The site on this Flavobacterium MPN domain-containing protein mixes exposed leucine, valine and phenylalanine side chains with charged residues and open backbone groups. A binder must cover the nonpolar surface without stranding those polar groups away from water or a partner. All structures and binding effects here are computed estimates that await experimental confirmation.

Target sequence: MSLTQDFSKVAEIQLTYKGNYMPSEKPVIRTSRDAYNLFSETWDSNTIELQEHFRIMVLDRDNSVLGVSTISTGGITACIVDTKLVFVTALLAKASGIIIAHNHPSGNKRFSSVDKKLTRDLATAGKVLDIPVLDHLLVTKEGWLSMADIGEMPNILVMPQETIVPF

Starting 88-residue minibinder: SGESEAIDRRLLRRGKSLIRRMRRAIARYARGEISEEEFNREVRRLLLQIQDVLEKLGLRGNREFASEVLREIYEVIDELFEVKRAKQ

Predicted complex (target, then binder):
Amino acid sequence: MSLTQDFSKVAEIQLTYKGNYMPSEKPVIRTSRDAYNLFSETWDSNTIELQEHFRIMVLDRDNSVLGVSTISTGGITACIVDTKLVFVTALLAKASGIIIAHNHPSGNKRFSSVDKKLTRDLATAGKVLDIPVLDHLLVTKEGWLSMADIGEMPNILVMPQETIVPF
Amino acid sequence: SGESEAIDRRLLRRGKSLIRRMRRAIARYARGEISEEEFNREVRRLLLQIQDVLEKLGLRGNREFASEVLREIYEVIDELFEVKRAKQ
Repeated sequence: MSLTQDFSKVAEIQLTYKGNYMPSEKPVIRTSRDAYNLFSETWDSNTIELQEHFRIMVLDRDNSVLGVSTISTGGITACIVDTKLVFVTALLAKASGIIIAHNHPSGNKRFSSVDKKLTRDLATAGKVLDIPVLDHLLVTKEGWLSMADIGEMPNILVMPQETIVPF
Repeated sequence: SGESEAIDRRLLRRGKSLIRRMRRAIARYARGEISEEEFNREVRRLLLQIQDVLEKLGLRGNREFASEVLREIYEVIDELFEVKRAKQ
């Protein structure tokens, strides 16, 4: 999916799941299962076993869902995730935070080193923009894995050997 | 109408002005002239104002001007990420 040709379509992309909800009607994400259920409802069942997709869920300050968007489609280690497209989408939705997700067509439920690097890069960018990345879900046909639940979300405030390397 | 287009042009100019301010903040942070806390606070403040411009252009149906502001945001976000990476 290319953003460089027609930026007017960014709002349409972010609206895969959007409605004119009253505030009390919006889904609220309290657990990784809540996030998985919503991602599953909006994931193309015809392609979840065939192609890797990278998607985001955009949330307001009380973790109510503002929308879900597919950011990229393609090969797994080269599931090219455009950090700029992620955060432009989030800005258009007025997100206070995001949850990111991708699938493994094979059904493998393990985060790779590439997945972890992607999460750290997006979380670093999110900290600058005040749009935190709250979790990374790995979705398969048979279930999901939450990076937050297994304690693998990055700590972007830590310096390797120094006392200050702020993001 | 001429009045309607004048409003849209003012919104576009405001959006571009805010983006220029963000670029100046990036430059100051890169040179060490402001702290990371000051930088993050300024970026956040400017983003909220840009979101307001985009919302107003969207409500008015001016997709062309909204796209122009979005394209510039797209570029400045890349610049933000680059300066943060360089400061690591």

The binder engages through helices 2 and 3. Each mutant is made from, and compared with, the reference, meaning the best design so far. Substitutions always refer to the binder.

## Lys84Ile

Binder Lys84, in helix 3, rests against target Val128. Lys84Ile is predicted to enhance affinity relative to the starting design and is carried forward. Isoleucine contacts target Thr124, Ala125 and Val128, a patch that plausibly suits a branched hydrocarbon better than a charged chain. Among other changes, binder Glu36 gains a salt bridge to target Lys127.

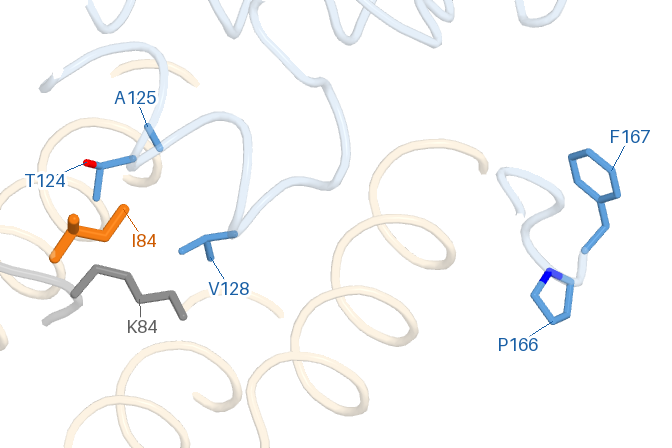
Lys84Ile near target Thr124, Ala125 and Val128, with the old side chain gray, the new one orange and target residues blue. Each close-up shows one of several predicted models, with close polar atoms joined by dashes; a bond that most other predictions lack is treated as absent in the text.

## Asn40Ile and Gln51His

In binder helix 2, Asn40 grazes target Val128 and Gln51 lies against target Lys94. Following Asn40Ile and Gln51His, predicted binding is essentially unaltered, and the reference stands. Isoleucine still only grazes the valine, while histidine adds packing and a backbone hydrogen bond at target Leu91. Losses elsewhere, including the salt bridge from binder Glu36, may offset these gains.

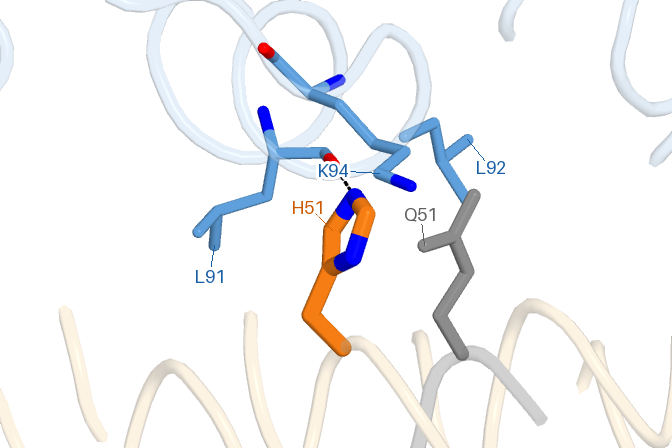
Gln51His with target Leu91, Leu92 and Lys94.

## Arg63Leu and Tyr74Asn

In helix 3, binder Arg63 hydrogen-bonds to target Ser8 and pairs with Glu12, while binder Tyr74 contacts target Phe7 and Lys84 and hydrogen-bonds to Asp82. The computed outcome of Arg63Leu with Tyr74Asn is a large loss of engagement, and both are discarded. No reliable pose emerges. Removing either the salt bridge or the aromatic packing could be responsible.

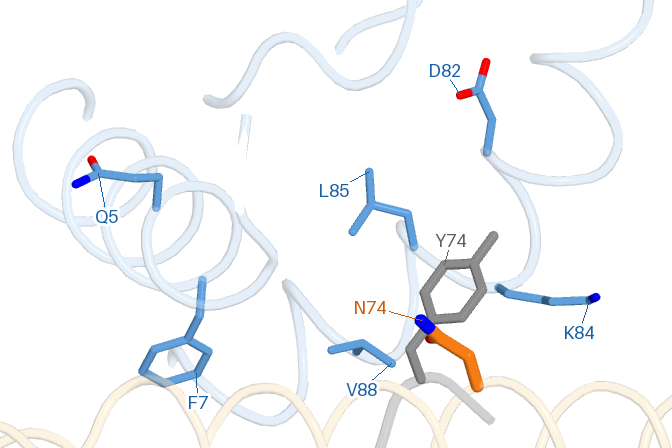
Tyr74Asn with target Phe7, Asp82 and Lys84.

## Arg44Lys

Binder Arg44, in helix 2, only brushes target Asp130. For the Arg44Lys mutant, modelled binding stays about the same, so arginine remains. Lysine forms a salt bridge with that aspartate, but such pairs compete with hydration, which may explain the lack of benefit.

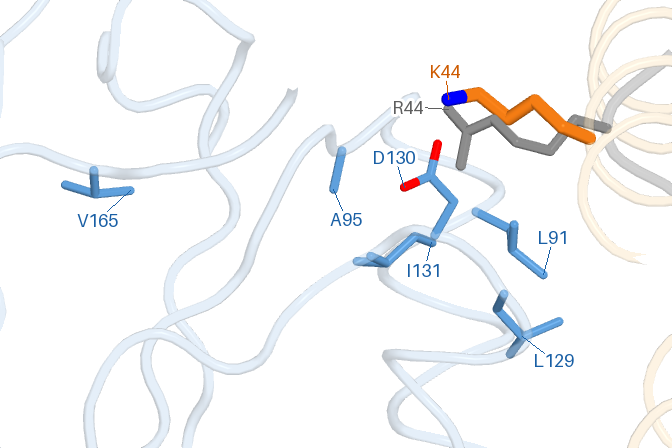
Arg44Lys with target Leu129 and Asp130.

## Arg44Phe

Arg44Phe replaces the same arginine, beside target Asp130, with an aromatic residue. Compared with the reference, it is predicted to reduce affinity sharply and is dropped. The mutant cannot be placed with confidence. A rigid, nonpolar ring probably suits this charged neighborhood less well than a flexible, polar chain.

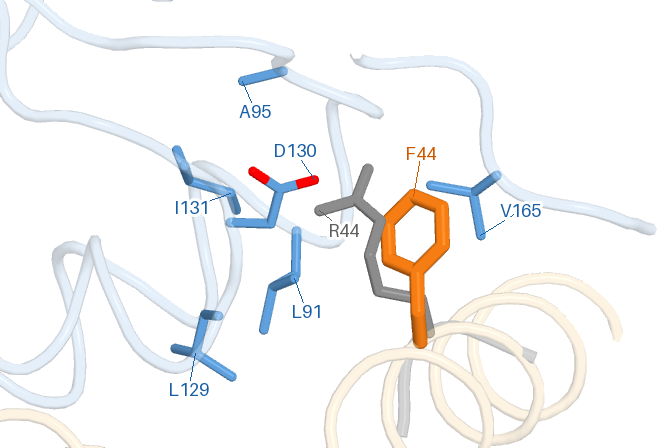
Arg44Phe laid onto the earlier pose, near target Leu129 and Asp130.

## Phe81Gln

Binder Phe81, in helix 3, sits against target Thr83, Phe87 and Ala125. Following Phe81Gln, predicted binding is reduced, and phenylalanine stays. The bound geometry becomes uncertain, but a polar amide is likely a poor replacement for a ring on this largely nonpolar patch.

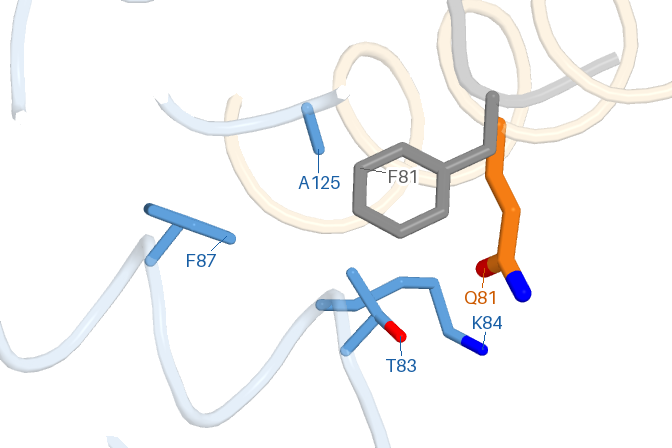
Phe81Gln with target Thr83, Lys84, Phe87 and Ala125.

## Ile73Leu

Binder Ile73, in helix 3, makes no consistent contact with the target. The outcome of Ile73Leu for predicted engagement is an improvement, and this mutant becomes the reference. Leucine also lacks a consistent contact, but binder Asn40 now meets target Val128, and binder Arg44 hydrogen-bonds to the target backbone at Lys127 and Val128. The effect may be indirect, through altered packing of the binder's helices.

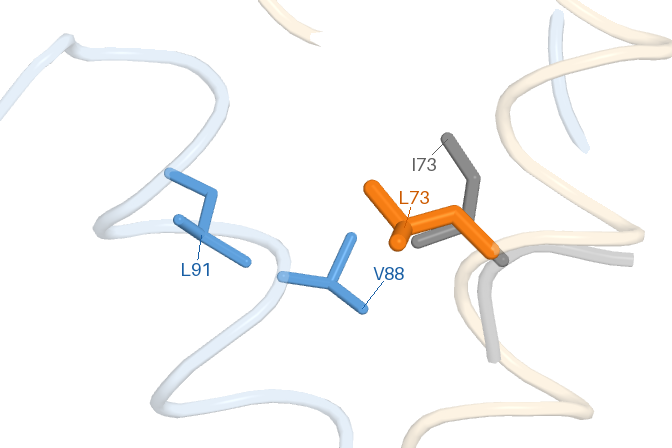
Ile73Leu with target Val88 and Leu91.

## Arg44Asn and Leu47Asn

Binder Arg44 holds those backbone bonds, and its helix 2 neighbor Leu47 covers target Leu91 and Leu129. For the Arg44Asn and Leu47Asn mutant, binding is expected to deteriorate greatly, and neither is kept. No dependable pose results. Asparagine may be too short at the first position, too polar at the second, or both.

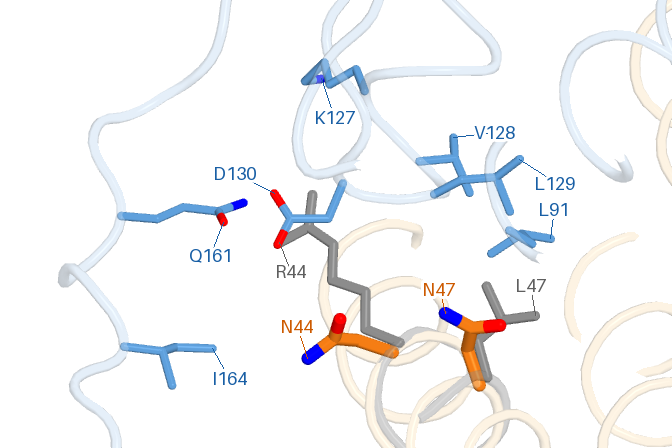
Arg44Asn and Leu47Asn laid onto the earlier pose, near target Leu91, Leu129 and Asp130.

## Arg44Asp and Gln88Ser

Besides bonding to backbone, binder Arg44 leans on target Asp130. The binder's terminal Gln88 skims target Asp121 and Thr124. Arg44Asp with Gln88Ser is predicted to reduce affinity, leaving the reference in place. Neither new residue holds a contact, the pose shifts, and binder Glu55 loses its salt bridge to target Lys94. Repulsion from target Asp130 is a plausible cause, although the serine's share is unresolved.

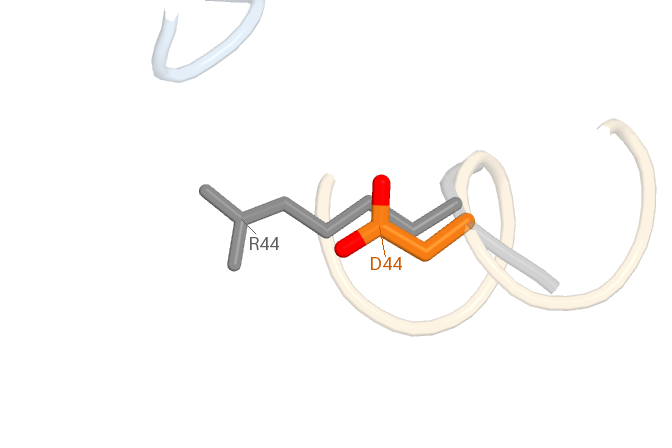
Arg44Asp, with the old binder laid onto the new pose and no target residue near enough to draw.

## Glu55Phe and Tyr74Lys

Binder Glu55, in helix 2, pairs with target Lys94. Binder Tyr74 now contacts target Val10, Lys84 and Val88 while hydrogen-bonding to Asp82. The modelled outcome of Glu55Phe with Tyr74Lys is a large loss of engagement, and the pair is rejected. The pose is unresolved. Breaking the salt bridge and placing a positive charge near target Lys84 could each contribute.

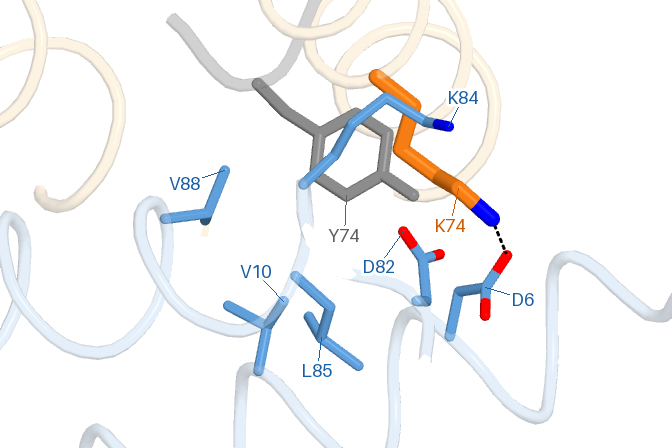
Tyr74Lys with target Val10, Asp82, Lys84 and Val88.

## Leu80Tyr and Phe81Ile

In helix 3, binder Leu80 touches target Val128 and Leu129, and binder Phe81 touches target Thr83, Lys84, Phe87 and Ala125. For the Leu80Tyr and Phe81Ile mutant, predicted binding deteriorates severely, so the reference holds. No trustworthy pose is found. Tyrosine may crowd one patch while isoleucine underfills the other, but their effects cannot be separated.

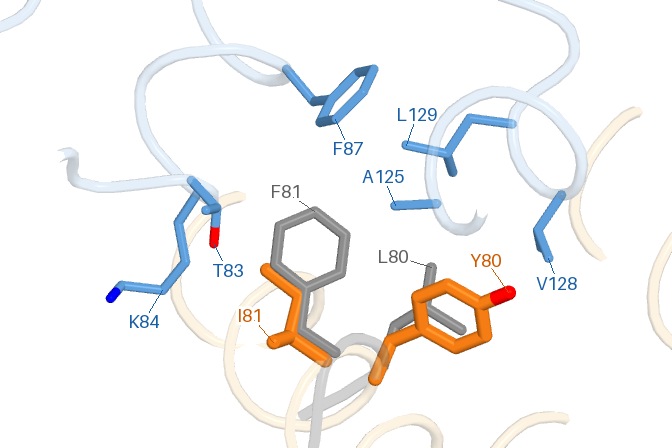
Leu80Tyr and Phe81Ile laid onto the earlier pose, near target Phe87, Ala125, Val128 and Leu129.

## Phe39Tyr

Binder Phe39, in helix 2, makes marginal contact with target Val128. Compared with the reference, Phe39Tyr is predicted to reduce affinity and is set aside. Tyrosine settles against the valine, but the pose moves, and binder Arg44 exchanges its backbone hydrogen bonds for a salt bridge to target Asp130. Accommodating the hydroxyl may cost more than the local contact returns.

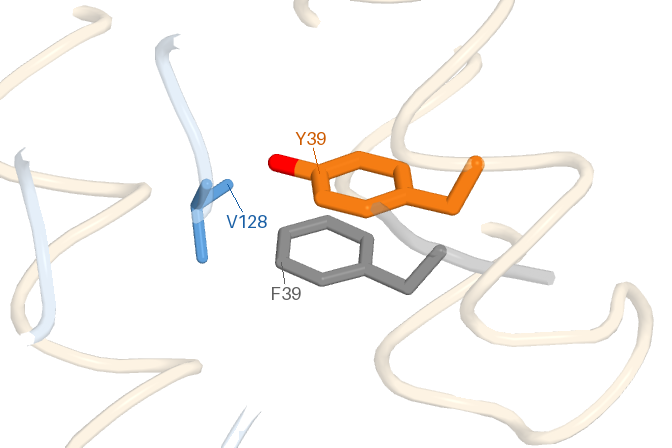
Phe39Tyr with target Val128.

## Ile77Leu and Lys87Arg

In helix 3, binder Ile77 lies against target Lys84, whereas binder Lys87 has no lasting target contact. Following Ile77Leu and Lys87Arg, computed binding is enhanced, and both enter the reference. Leucine only lightly touches target Lys84, Val88 and Leu91, and arginine finds no stable partner. Binder Tyr74 regains packing against target Asp82, but the contacts do not clearly explain the gain.

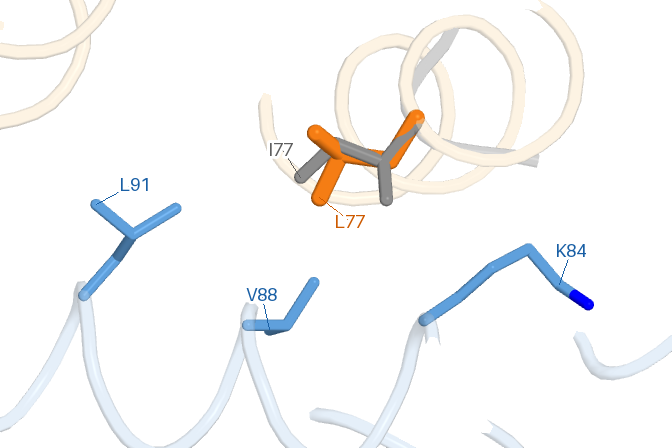
Ile77Leu with target Lys84, Val88 and Leu91.

## Arg44Gln and Ser67Gly

Binder Arg44 bonds to the target backbone at Lys127 and Val128, and binder Ser67, in helix 3, grazes target Phe7 and Ser8. The predicted outcome of Arg44Gln with Ser67Gly is improved engagement, and both are retained. Glutamine keeps the bond to target Val128 and lies against Leu129 and Asp130, while glycine's contacts remain marginal. A neutral amide of sufficient reach appears to suit position 44, though neither substitution can be credited alone.

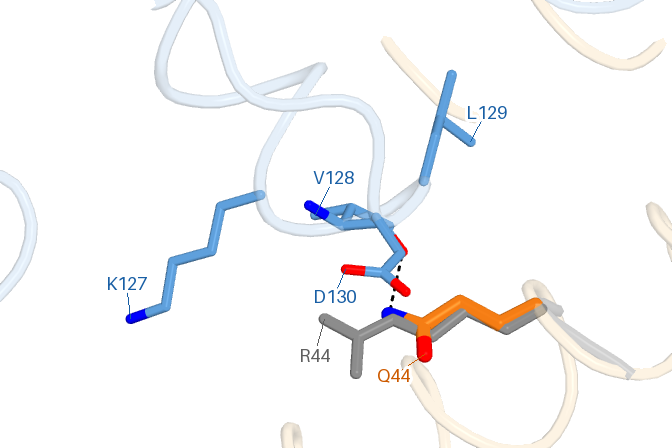
Arg44Gln with target Lys127, Val128, Leu129 and Asp130.

## Glu36Leu and Asn40Met

In helix 2, binder Glu36 now has no regular target partner, and binder Asn40 rests on target Val128. The computed outcome of Glu36Leu with Asn40Met is essentially no change in engagement, and neither is adopted. Leucine reaches target Val158 and Met159, and methionine contacts target Lys127 and Val128. These contacts may be too peripheral to help.

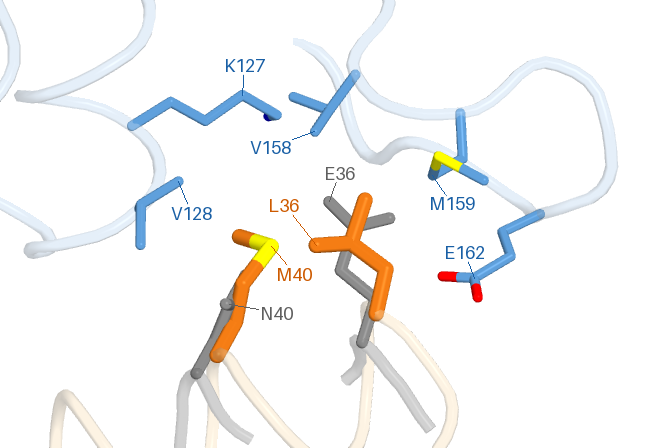
Glu36Leu and Asn40Met with target Lys127, Val128, Val158 and Met159.

## The resulting design and the site's preferences

The best design carries Arg44Gln, Ser67Gly, Ile73Leu, Ile77Leu, Lys84Ile and Lys87Arg, and is predicted to bind far better than the start.

Final sequence: SGESEAIDRRLLRRGKSLIRRMRRAIARYARGEISEEEFNREVQRLLLQIQDVLEKLGLRGNREFAGEVLRELYEVLDELFEVIRARQ

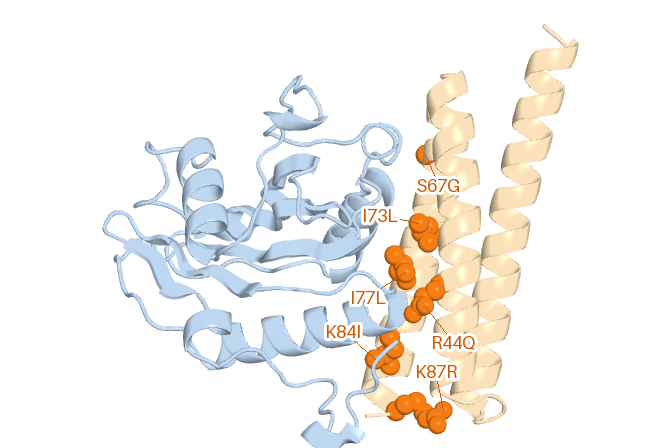
The final complex, with the target pale blue, the binder pale orange and side chains that differ from the start as orange spheres.

The predictions favor aromatic and aliphatic side chains along binder helix 3: Tyr74 against target Phe7, Asp82 and Lys84, Phe81 against target Phe87 and Ala125, and Ile84 on target Val128. Single substitutions support the last two choices, whereas the tyrosine is tested only in double mutants. Binder Leu47, Leu54 and Leu70 extend the nonpolar contact, and leucine at binder position 73 appears to help indirectly.

Around this surface, binder Glu55, Arg63 and Asp78 form modelled salt bridges with target Lys94, Glu12 and Lys84, respectively, and binder Gln51 bonds to the backbone of target Leu91. Binder position 44 favors a long, flexible, polar side chain, which need not be charged.

On the binder, the predictions disfavor phenylalanine at 44, glutamine at 81 and tyrosine at 39. Double mutants also caution against short or acidic residues at 44, polarity at 47, and removing the ring at 74 or 81.